Our target was a LURP-one-related family protein from Erysipelothrix.

This was its sequence: MKLYIKQKVFTIAEKFEVKNEFGETVFYCEGSFFRIPKKFTIYDKNHEIVGEVEKVMLTLMPRYVIRDSRREVTLRKQFTFLFSAYILDNIDWKLEGNFTAHKYRLLYGNTIIMSIDKHWFTWGDSYELDIRDEDDAILALGIVLAIDRILSDDHNTANSNVSN

And this was the 90-residue minibinder we started from: NELFRREQARFFKSEILEALEAGNLYAALTYTFLLEVLFGGAEEFKKKIREEAKKQGKSEEEVEELIKKARKEQAKMVKELLKEMKKEQQ

Computed backbone of the complex, before any changes:
């Protein structure tokens, strides 16, 4: 299953669509991490709620909860003495790759659950999510949205001279 | 240790700015106090929070109550951070 999200909507849009390889809308995403509630809701093509991505407030390190109809997964960015890492709790999945380049994978052991990379269209640049099993699509999408939000926060802080 | 301090301080600053953008004085104060206690250099954020409180029309009593609540939350979060750091030393 392949999903496409326009690159420009990741950082600022409060509403956007997720399309398949045929250009058909598969999901609608709606919400904000700047207003309460700090979450995005994922709707199917029938506008039924199929998932959520929620920022956990007042945490020491970035933490998000991703839900589909059956599962709840926590994504956190942990700062260690050696490096920073993205960690998934409540599931035996791992994240690997170049997150700032948006070129990374979700793994279950040696099995690739999802991979993300840039995809070039004549009508605009997108990220392509290549998802092995449709049943994992909502969690995979939600994890990607949460990571993109963490990356966006890091970028804004690095560029800000606020309170210098 | 250097990586930890930089990433942790960066995250606290990011949360302060996000909280101020949302008008959330409690969250902004909590992260400002965390930044101050652990890393120092929080005075510019305190100034911004005072400006935001004035824009919201908060009384001195309301601001004092938020400060007390935020200090309590900050103290709780410092204890949790120390627990996490102990786990990583083994």
């Amino acid at each position: 299953m392949k999903l496409y999200i326009k690159q420009k909507v990741f950082t600022i849009a409060e509403k956007f669509e997720v399309k398949n390889e045929f250009g058909e809308t598969v999901f609608y995403c709606e919400g904000s991490f700047f207003r309460i509630p700090k979450k995005f809701t994922i709707y199917d093509k029938n506008h039924e709620i199929v998932g959520e991505v929620e920022k956990v407030m007042l945490t020491l390190m970035p933490r998000y909860v991703i839900r589909d109809s059956r599962r709840e997964v926590t994504l956190r960015k942990q700062f260690t003495f050696l490096f920073s890492a993205y960690i998934l709790d409540n599931i035996d999945w791992k994240l690997e790759g170049n997150f700032t380049a948006h070129k990374y994978r979700l793994l279950y052991g040696n099995t690739i659950i999802m991979s993300i990379d840039k995809h070039w269209f004549t009508w605009g640049d997108s990220y392509e999510l290549d998802i092995r099993d449709e049943d994992d699509a909502i969690l995979a999408l939600g994890i990607v949205l949460a990571i993109d939000r963490i990356l966006s926060d890091d970028h804004n802080t690095a560029n800000s001279n606020v309170s210098n | 240790n250097e990586l930890f301090r930089r990433e942790q301080a960066r995250f606290f600053k990011s949360e302060i700015l996000e909280a101020l953008e949302a008008g959330n004085l409690y969250a902004a104060l909590t992260y400002t106090f965390l930044l101050e206690v652990l890393f120092g250099g929080a005075e510019e954020f305190k100034k911004k929070i005072r400006e935001e409180a004035k824009k919201q029309g908060k009384s001195e009593e309301e601001v004092e109550e938020l400060i007390k609540k935020a200090r309590k939350e900050q103290a709780k979060m410092v204890k949790e951070l120390l627990k996490e750091m102990k786990k990583e030393q083994q």

Every structure here came from a model, and every effect on binding was predicted from those structures, with nothing measured.

The first round combined E15Y, E80R and E88S in the binder, and was predicted to diminish binding greatly. Glu15, in helix 1, had formed a salt bridge with the target's Lys55. In helix 4, Glu80 had rested against target Leu60, while Glu88 had hydrogen-bonded to target Gln78 and touched Phe81. The variant could not be placed reliably, so we had no new contacts to compare.

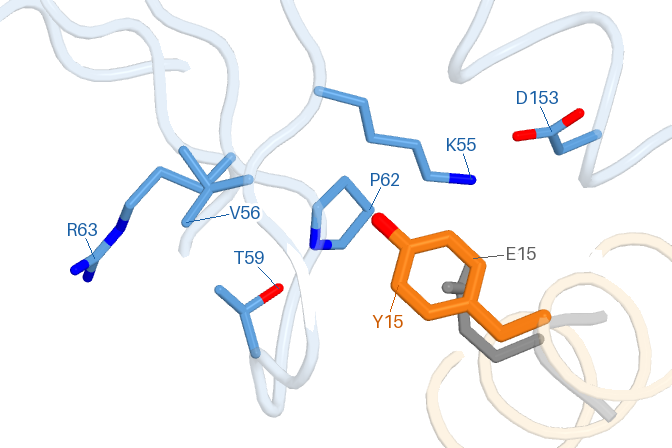
Binder replacement E15Y is shown with the old side chain gray, the new one orange and target residues, including Lys55, Pro62 and Asp153, blue. The close-ups each come from a single predicted structure, whose polar contacts are dashed; a bond that most other predictions lack is treated as absent in the text.

Round two put E15Y with L3H and K48R, and the modelled interaction again got far weaker, with no dependable pose. Binder Leu3 had packed against target Phe83, while Lys48, in helix 3, had made no lasting contact. Suspicion fell on the bulky Tyr15 common to both rounds, although neither tested it alone.

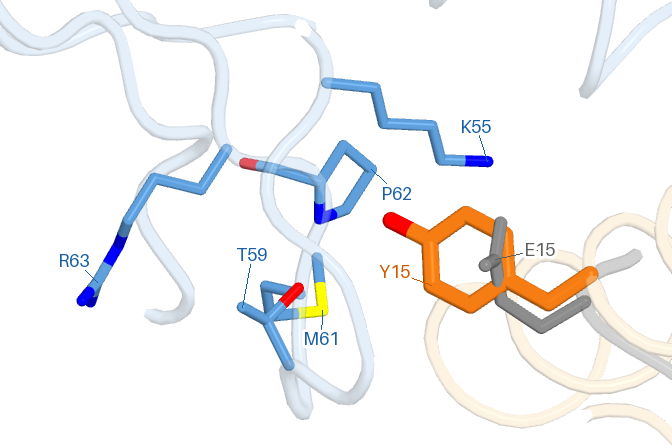
Here E15Y appears with target Lys55, Thr59, Met61, Pro62 and Arg63.

With E18D, M77I and L81I, the design in round three was predicted to bind much worse. Binder Glu18 had paired with target Lys55. From helix 4, Met77 had covered target Leu58, Thr59 and Leu60, and Leu81 had also met Leu60. These replacements look mild, but aspartate has less reach and isoleucine branches near the backbone. Either could have spoiled the fit, though the pose was too uncertain to tell.

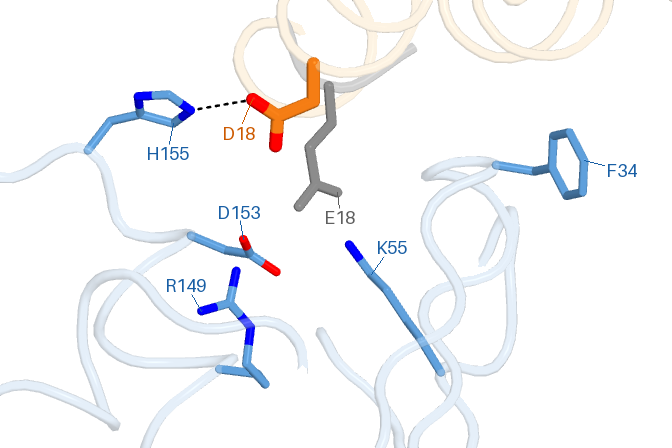
The view of E18D includes target Phe34, Lys55, Arg149 and Asp153.

Round four, S14L with E80F, was predicted to bind far more weakly. Binder Ser14 had hydrogen-bonded to target Thr157, which a leucine side chain cannot do, and phenylalanine put a rigid ring where Glu80 had met target Leu60. Crowding was possible at either site, but the model settled on no trustworthy arrangement.

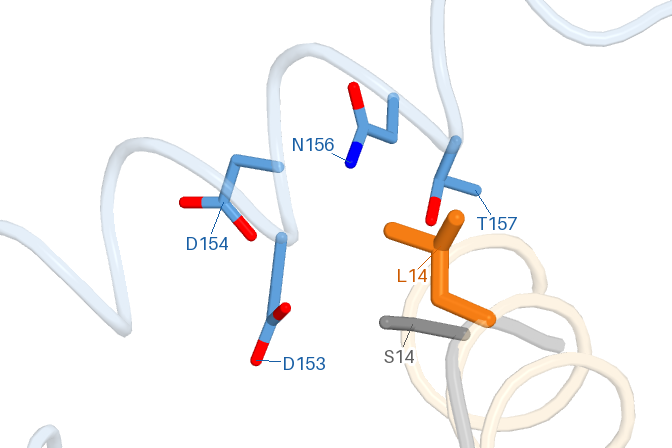
The S14L variant is laid onto the earlier design's pose, beside target Asp153, Asp154, Asn156 and Thr157.

In round five came E15N, E80S and E84R, and the modelled interaction got weaker. Binder Asn15 held target Lys55 with a hydrogen bond in place of the salt bridge, and the short Ser80 only grazed target Leu60. Binder Arg84 packed against target Met61, where Glu84 had merely brushed target Gln78, but apparently that did not compensate. The starting design remained the parent sequence.

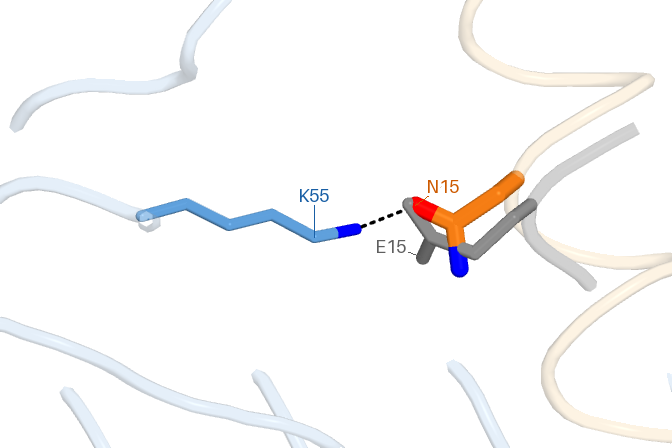
E15N is drawn next to target Lys55.

Round six brought Q8L, A27Y and T30V, which together were predicted to boost binding. In helix 1, Gln8 had hydrogen-bonded to the backbone of target Leu60 and touched Phe79. Leu8 gave up that bond and lay against target Met61 and Phe79.

In helix 2, Ala27 had scarcely reached target Leu58, whereas Tyr27 spread across target Ile36, Met57 and Leu58. Binder Val30 kept threonine's contact with Leu58, although binder Tyr26 lost its packing there. Fuller coverage of these nonpolar target side chains was a plausible explanation, but no single replacement could take the credit. All three entered the parent sequence.

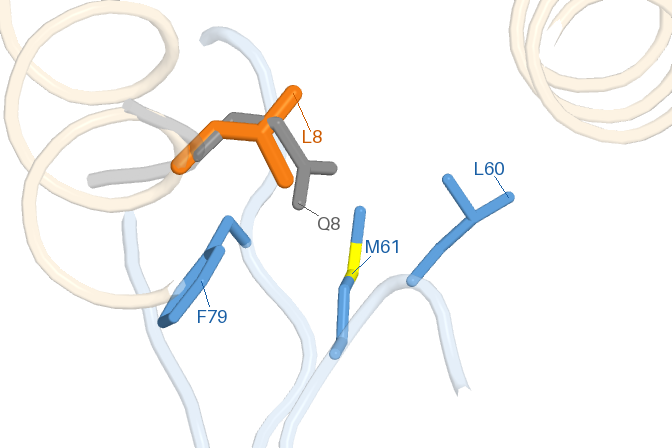
Target Leu60, Met61 and Phe79 are shown around Q8L.

N1D and F12L, in round seven, were predicted to diminish binding sharply. The binder's Asn1 had shared a backbone hydrogen bond with target Phe81, and its Phe12 had leaned on target Leu60. Neither new residue held a steady contact. Binder Leu8 also left target Met61 and Phe79 for Leu60, and binder Phe4 lost target Phe81. New contacts from binder Phe11 to target Thr59 and binder Leu34 to target Leu60 were seemingly too little in return.

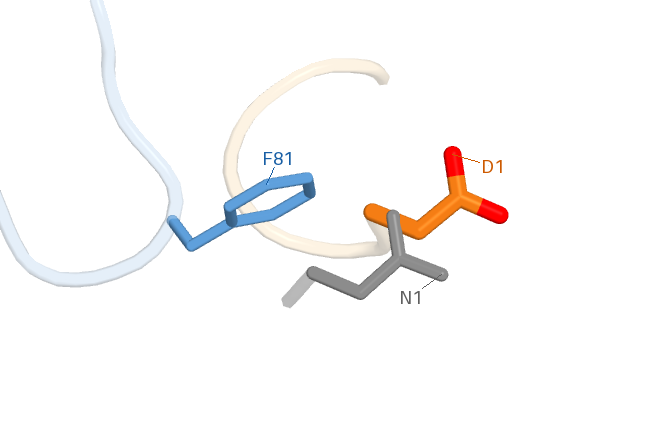
This close-up shows N1D and target Phe81.

Round eight paired E7N with E88Q, and the design was predicted to bind more tightly. Both replacements exchanged an acid for a neutral amide. Binder Asn7 still met target Phe79, without Glu7's negative charge near target Asp154. In helix 4, Glu88 had by now been resting on target Thr80. Gln88 kept that contact, added target Phe81 and hydrogen-bonded to the backbone of Phe79 and Phe81.

Elsewhere, binder Arg10 gained a salt bridge to target Asp154 and binder Glu84 a hydrogen bond to target Gln78, while binder Glu80 eased away from target Leu60. Reduced repulsion and the amide's ability to donate hydrogen bonds may both have helped. The pair was carried into the parent sequence.

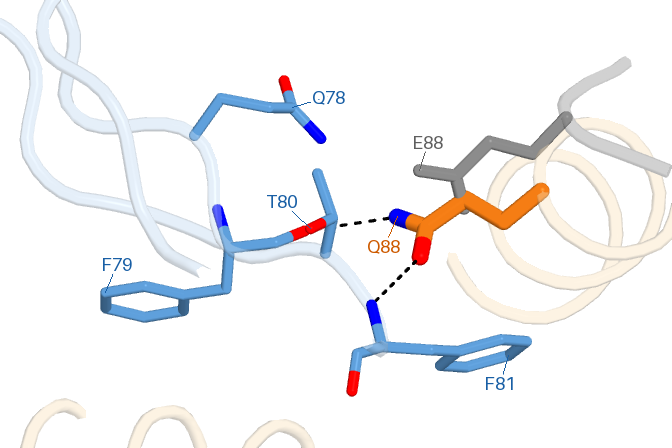
E88Q appears alongside target Gln78, Phe79, Thr80 and Phe81.

For round nine the replacements were F11W and E43I, and the prediction was worse binding. Binder Phe11 had nestled among target Leu60, Met61, Pro62 and Phe79. Tryptophan kept most of these but traded Leu60 for Lys55, and binder Ser14 lost its packing on target Thr157. Since position 43, in helix 3, had no steady contact either way, the oversized ring seemed the likelier cause.

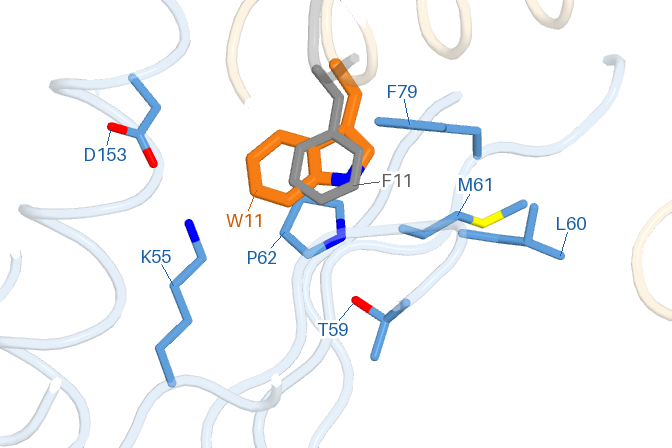
F11W is shown among target residues including Lys55, Leu60, Met61, Pro62 and Phe79.

With Y26A and V30E in round ten, the modelled interaction became much weaker. Both lay in the binder's helix 2. Alanine removed Tyr26's faint contact with target Leu58, while Glu30 still touched that leucine as valine had. So a contact can survive while its chemistry changes: pressing a charged group against a nonpolar side chain was probably costly, although losing the tyrosine may also have mattered.

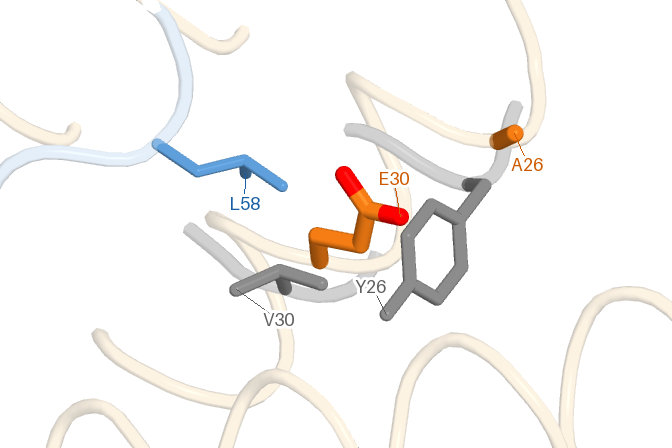
V30E and Y26A are drawn with target Leu58.

Round eleven tried K13D, Y31H and E44R, a combination predicted to bind far worse. Binder Tyr31 had packed against target Leu58 and hydrogen-bonded to the backbone of both Leu58 and Thr59. The shorter histidine kept the packing but bonded only to Thr59. Binder position 13 still just skimmed target Thr157, and position 44 stayed unengaged. Binder Arg10 lost its salt bridge to target Asp154, perhaps drawn away by the new Asp13 one helical turn along.

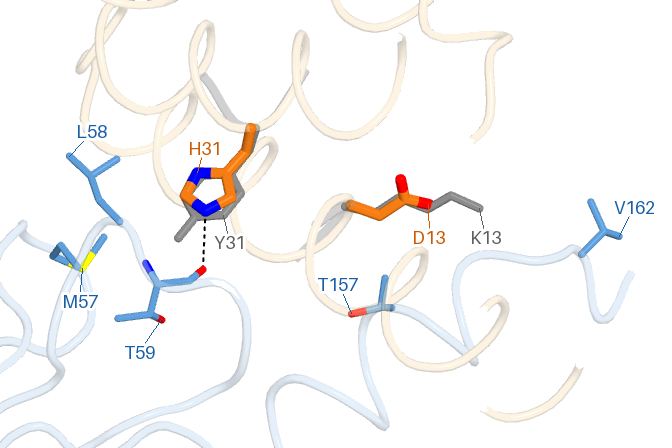
Y31H and K13D appear with target Met57, Leu58, Thr59, Thr157 and Val162.

E15A and E44S, in round twelve, left predicted binding essentially unchanged. Binder Ala15 gave up the salt bridge to target Lys55. Meanwhile binder Ser44, at a previously unengaged position, hydrogen-bonded to the backbone of target Ser163, and binder Lys13 bonded to target Asn164. Either these gains offset the loss, or the Glu15 bridge was dispensable. The parent sequence stayed as it was.

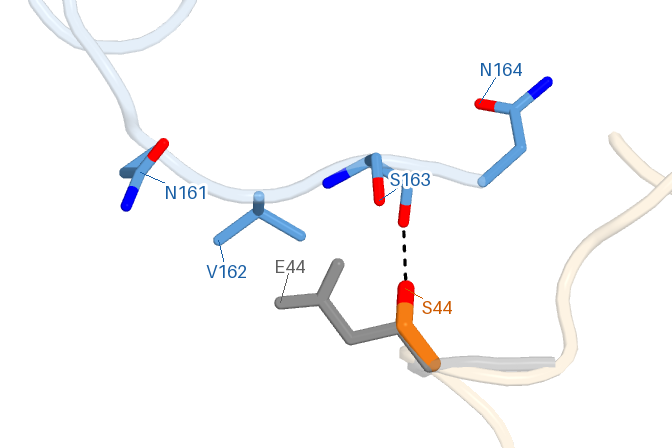
The view of E44S includes target Asn161, Val162, Ser163 and Asn164.

In round thirteen, Y27W, E80R and E84W were predicted to diminish binding severely. Binder Tyr27 had covered target Ile36, Met57 and Leu58, Glu80 had lightly touched target Leu60, and Glu84 had bonded to target Gln78. None of their successors made a lasting contact. The whole binder shifted, separating its Leu3, Leu8 and Arg10 from target Phe83, Phe79 and Asp154, respectively. Perhaps the earlier pose could not accommodate so much added bulk.

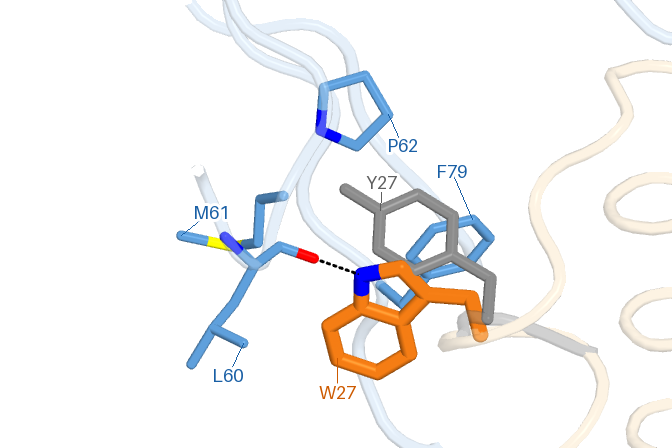
Y27W is shown with the old binder laid onto the new pose, along with target Leu60, Met61, Pro62 and Phe79.

Round fourteen joined E15L to E44A, and the design was predicted to bind much more weakly. Binder Glu15 had paired with target Lys55, Glu44 had lacked a steady partner, and the variant had no reliable pose. Notice that alanine at 15 had removed the same bridge with little net effect. Leucine, like tyrosine, may have been too large and nonpolar here, although the different replacements at 44 clouded that comparison.

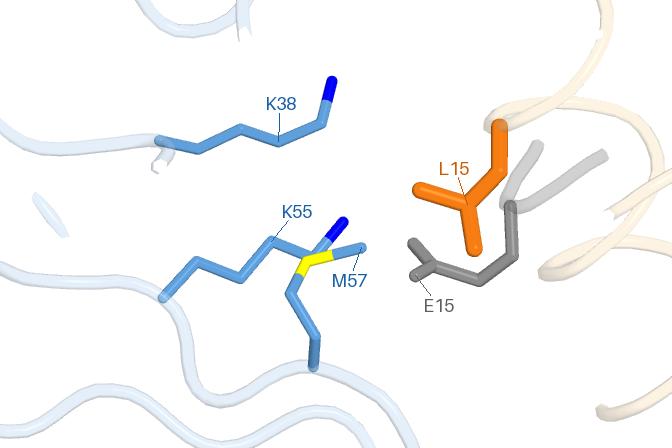
Target Lys38, Lys55 and Met57 accompany E15L.

After R10K and Y31F in round fifteen, the modelled interaction got weaker. Binder Arg10 had held target Asp154 by a salt bridge and a hydrogen bond to its backbone, whereas lysine simply lay against target Asp154 and Thr157. Binder Phe31 still met target Leu58 but, lacking the hydroxyl, lost the bonds to that loop's backbone. Binder Leu3 and Glu73 picked up target Leu82 and Leu58, respectively, while Ser14 slipped off target Thr157. The added packing apparently did not replace the polar bonds.

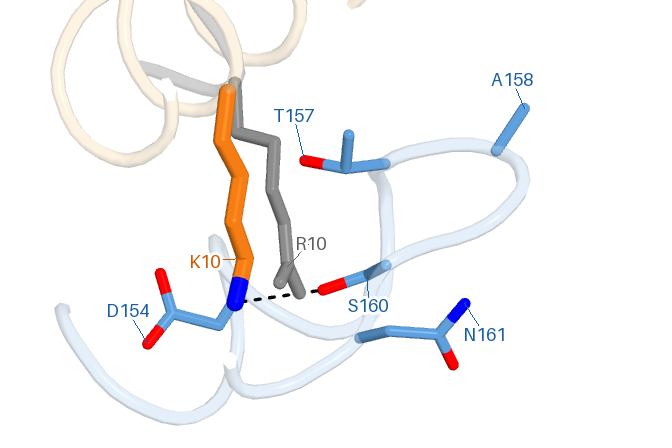
R10K is drawn with target residues including Asp154, Thr157 and Ala158.

Round sixteen, Y26T with M77W, was predicted to bind far worse. Binder Tyr26 had been at the very edge of target Leu58, while Met77 had stretched along target Leu58, Thr59 and Leu60. A rigid tryptophan, like the earlier branched isoleucine, may have followed that loop less well than flexible methionine, but there was no credible pose in which to check.

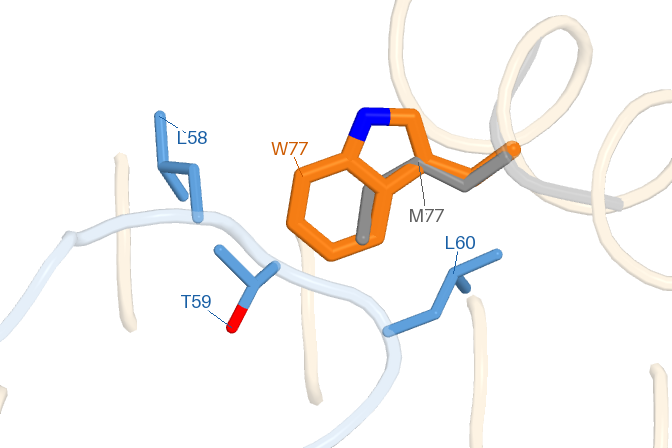
M77W appears beside target Leu58, Thr59 and Leu60.

So the best design was the parent sequence from round eight, carrying E7N, Q8L, A27Y, T30V and E88Q. It was predicted to bind far more tightly than the starting design, and its interface was modelled with confidence.

This was its sequence: NELFRRNLARFFKSEILEALEAGNLYYALVYTFLLEVLFGGAEEFKKKIREEAKKQGKSEEEVEELIKKARKEQAKMVKELLKEMKKQQQ

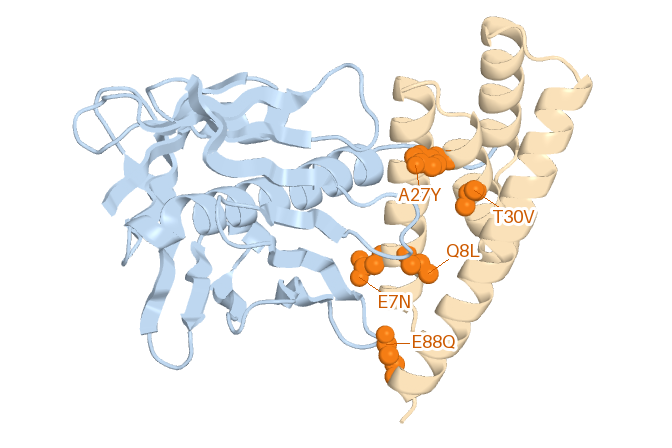
The whole final complex shows the target in pale blue, the binder in pale orange and the side chains that differ from the start as orange spheres.

What, then, did this target want from a binder? Above all, the predictions favored well-fitting nonpolar coverage of two target stretches, Met57 to Pro62 and Phe79 to Phe83. The binder supplied it through Leu3, Phe4, Leu8, Phe11 and Phe12 in helix 1, Tyr27, Val30 and Tyr31 in helix 2, and Met77 and Leu81 in helix 4.

Around that patch, they favored side chains able to hydrogen-bond to the target's backbone, namely tyrosine at binder position 31 and glutamine at 88. Near target Asp154 they preferred arginine at 10 and a neutral residue at 7. Binder Glu15 and Glu18 faced target Lys55, though a small alanine at 15 was tolerated alongside E44S.

Because replacements always came in groups, the warnings remained inferences. The predictions argued against large nonpolar or aromatic residues at binder position 15, a charge at 30, smaller side chains at 12 and 31, and tryptophan at 11, 27 or 77.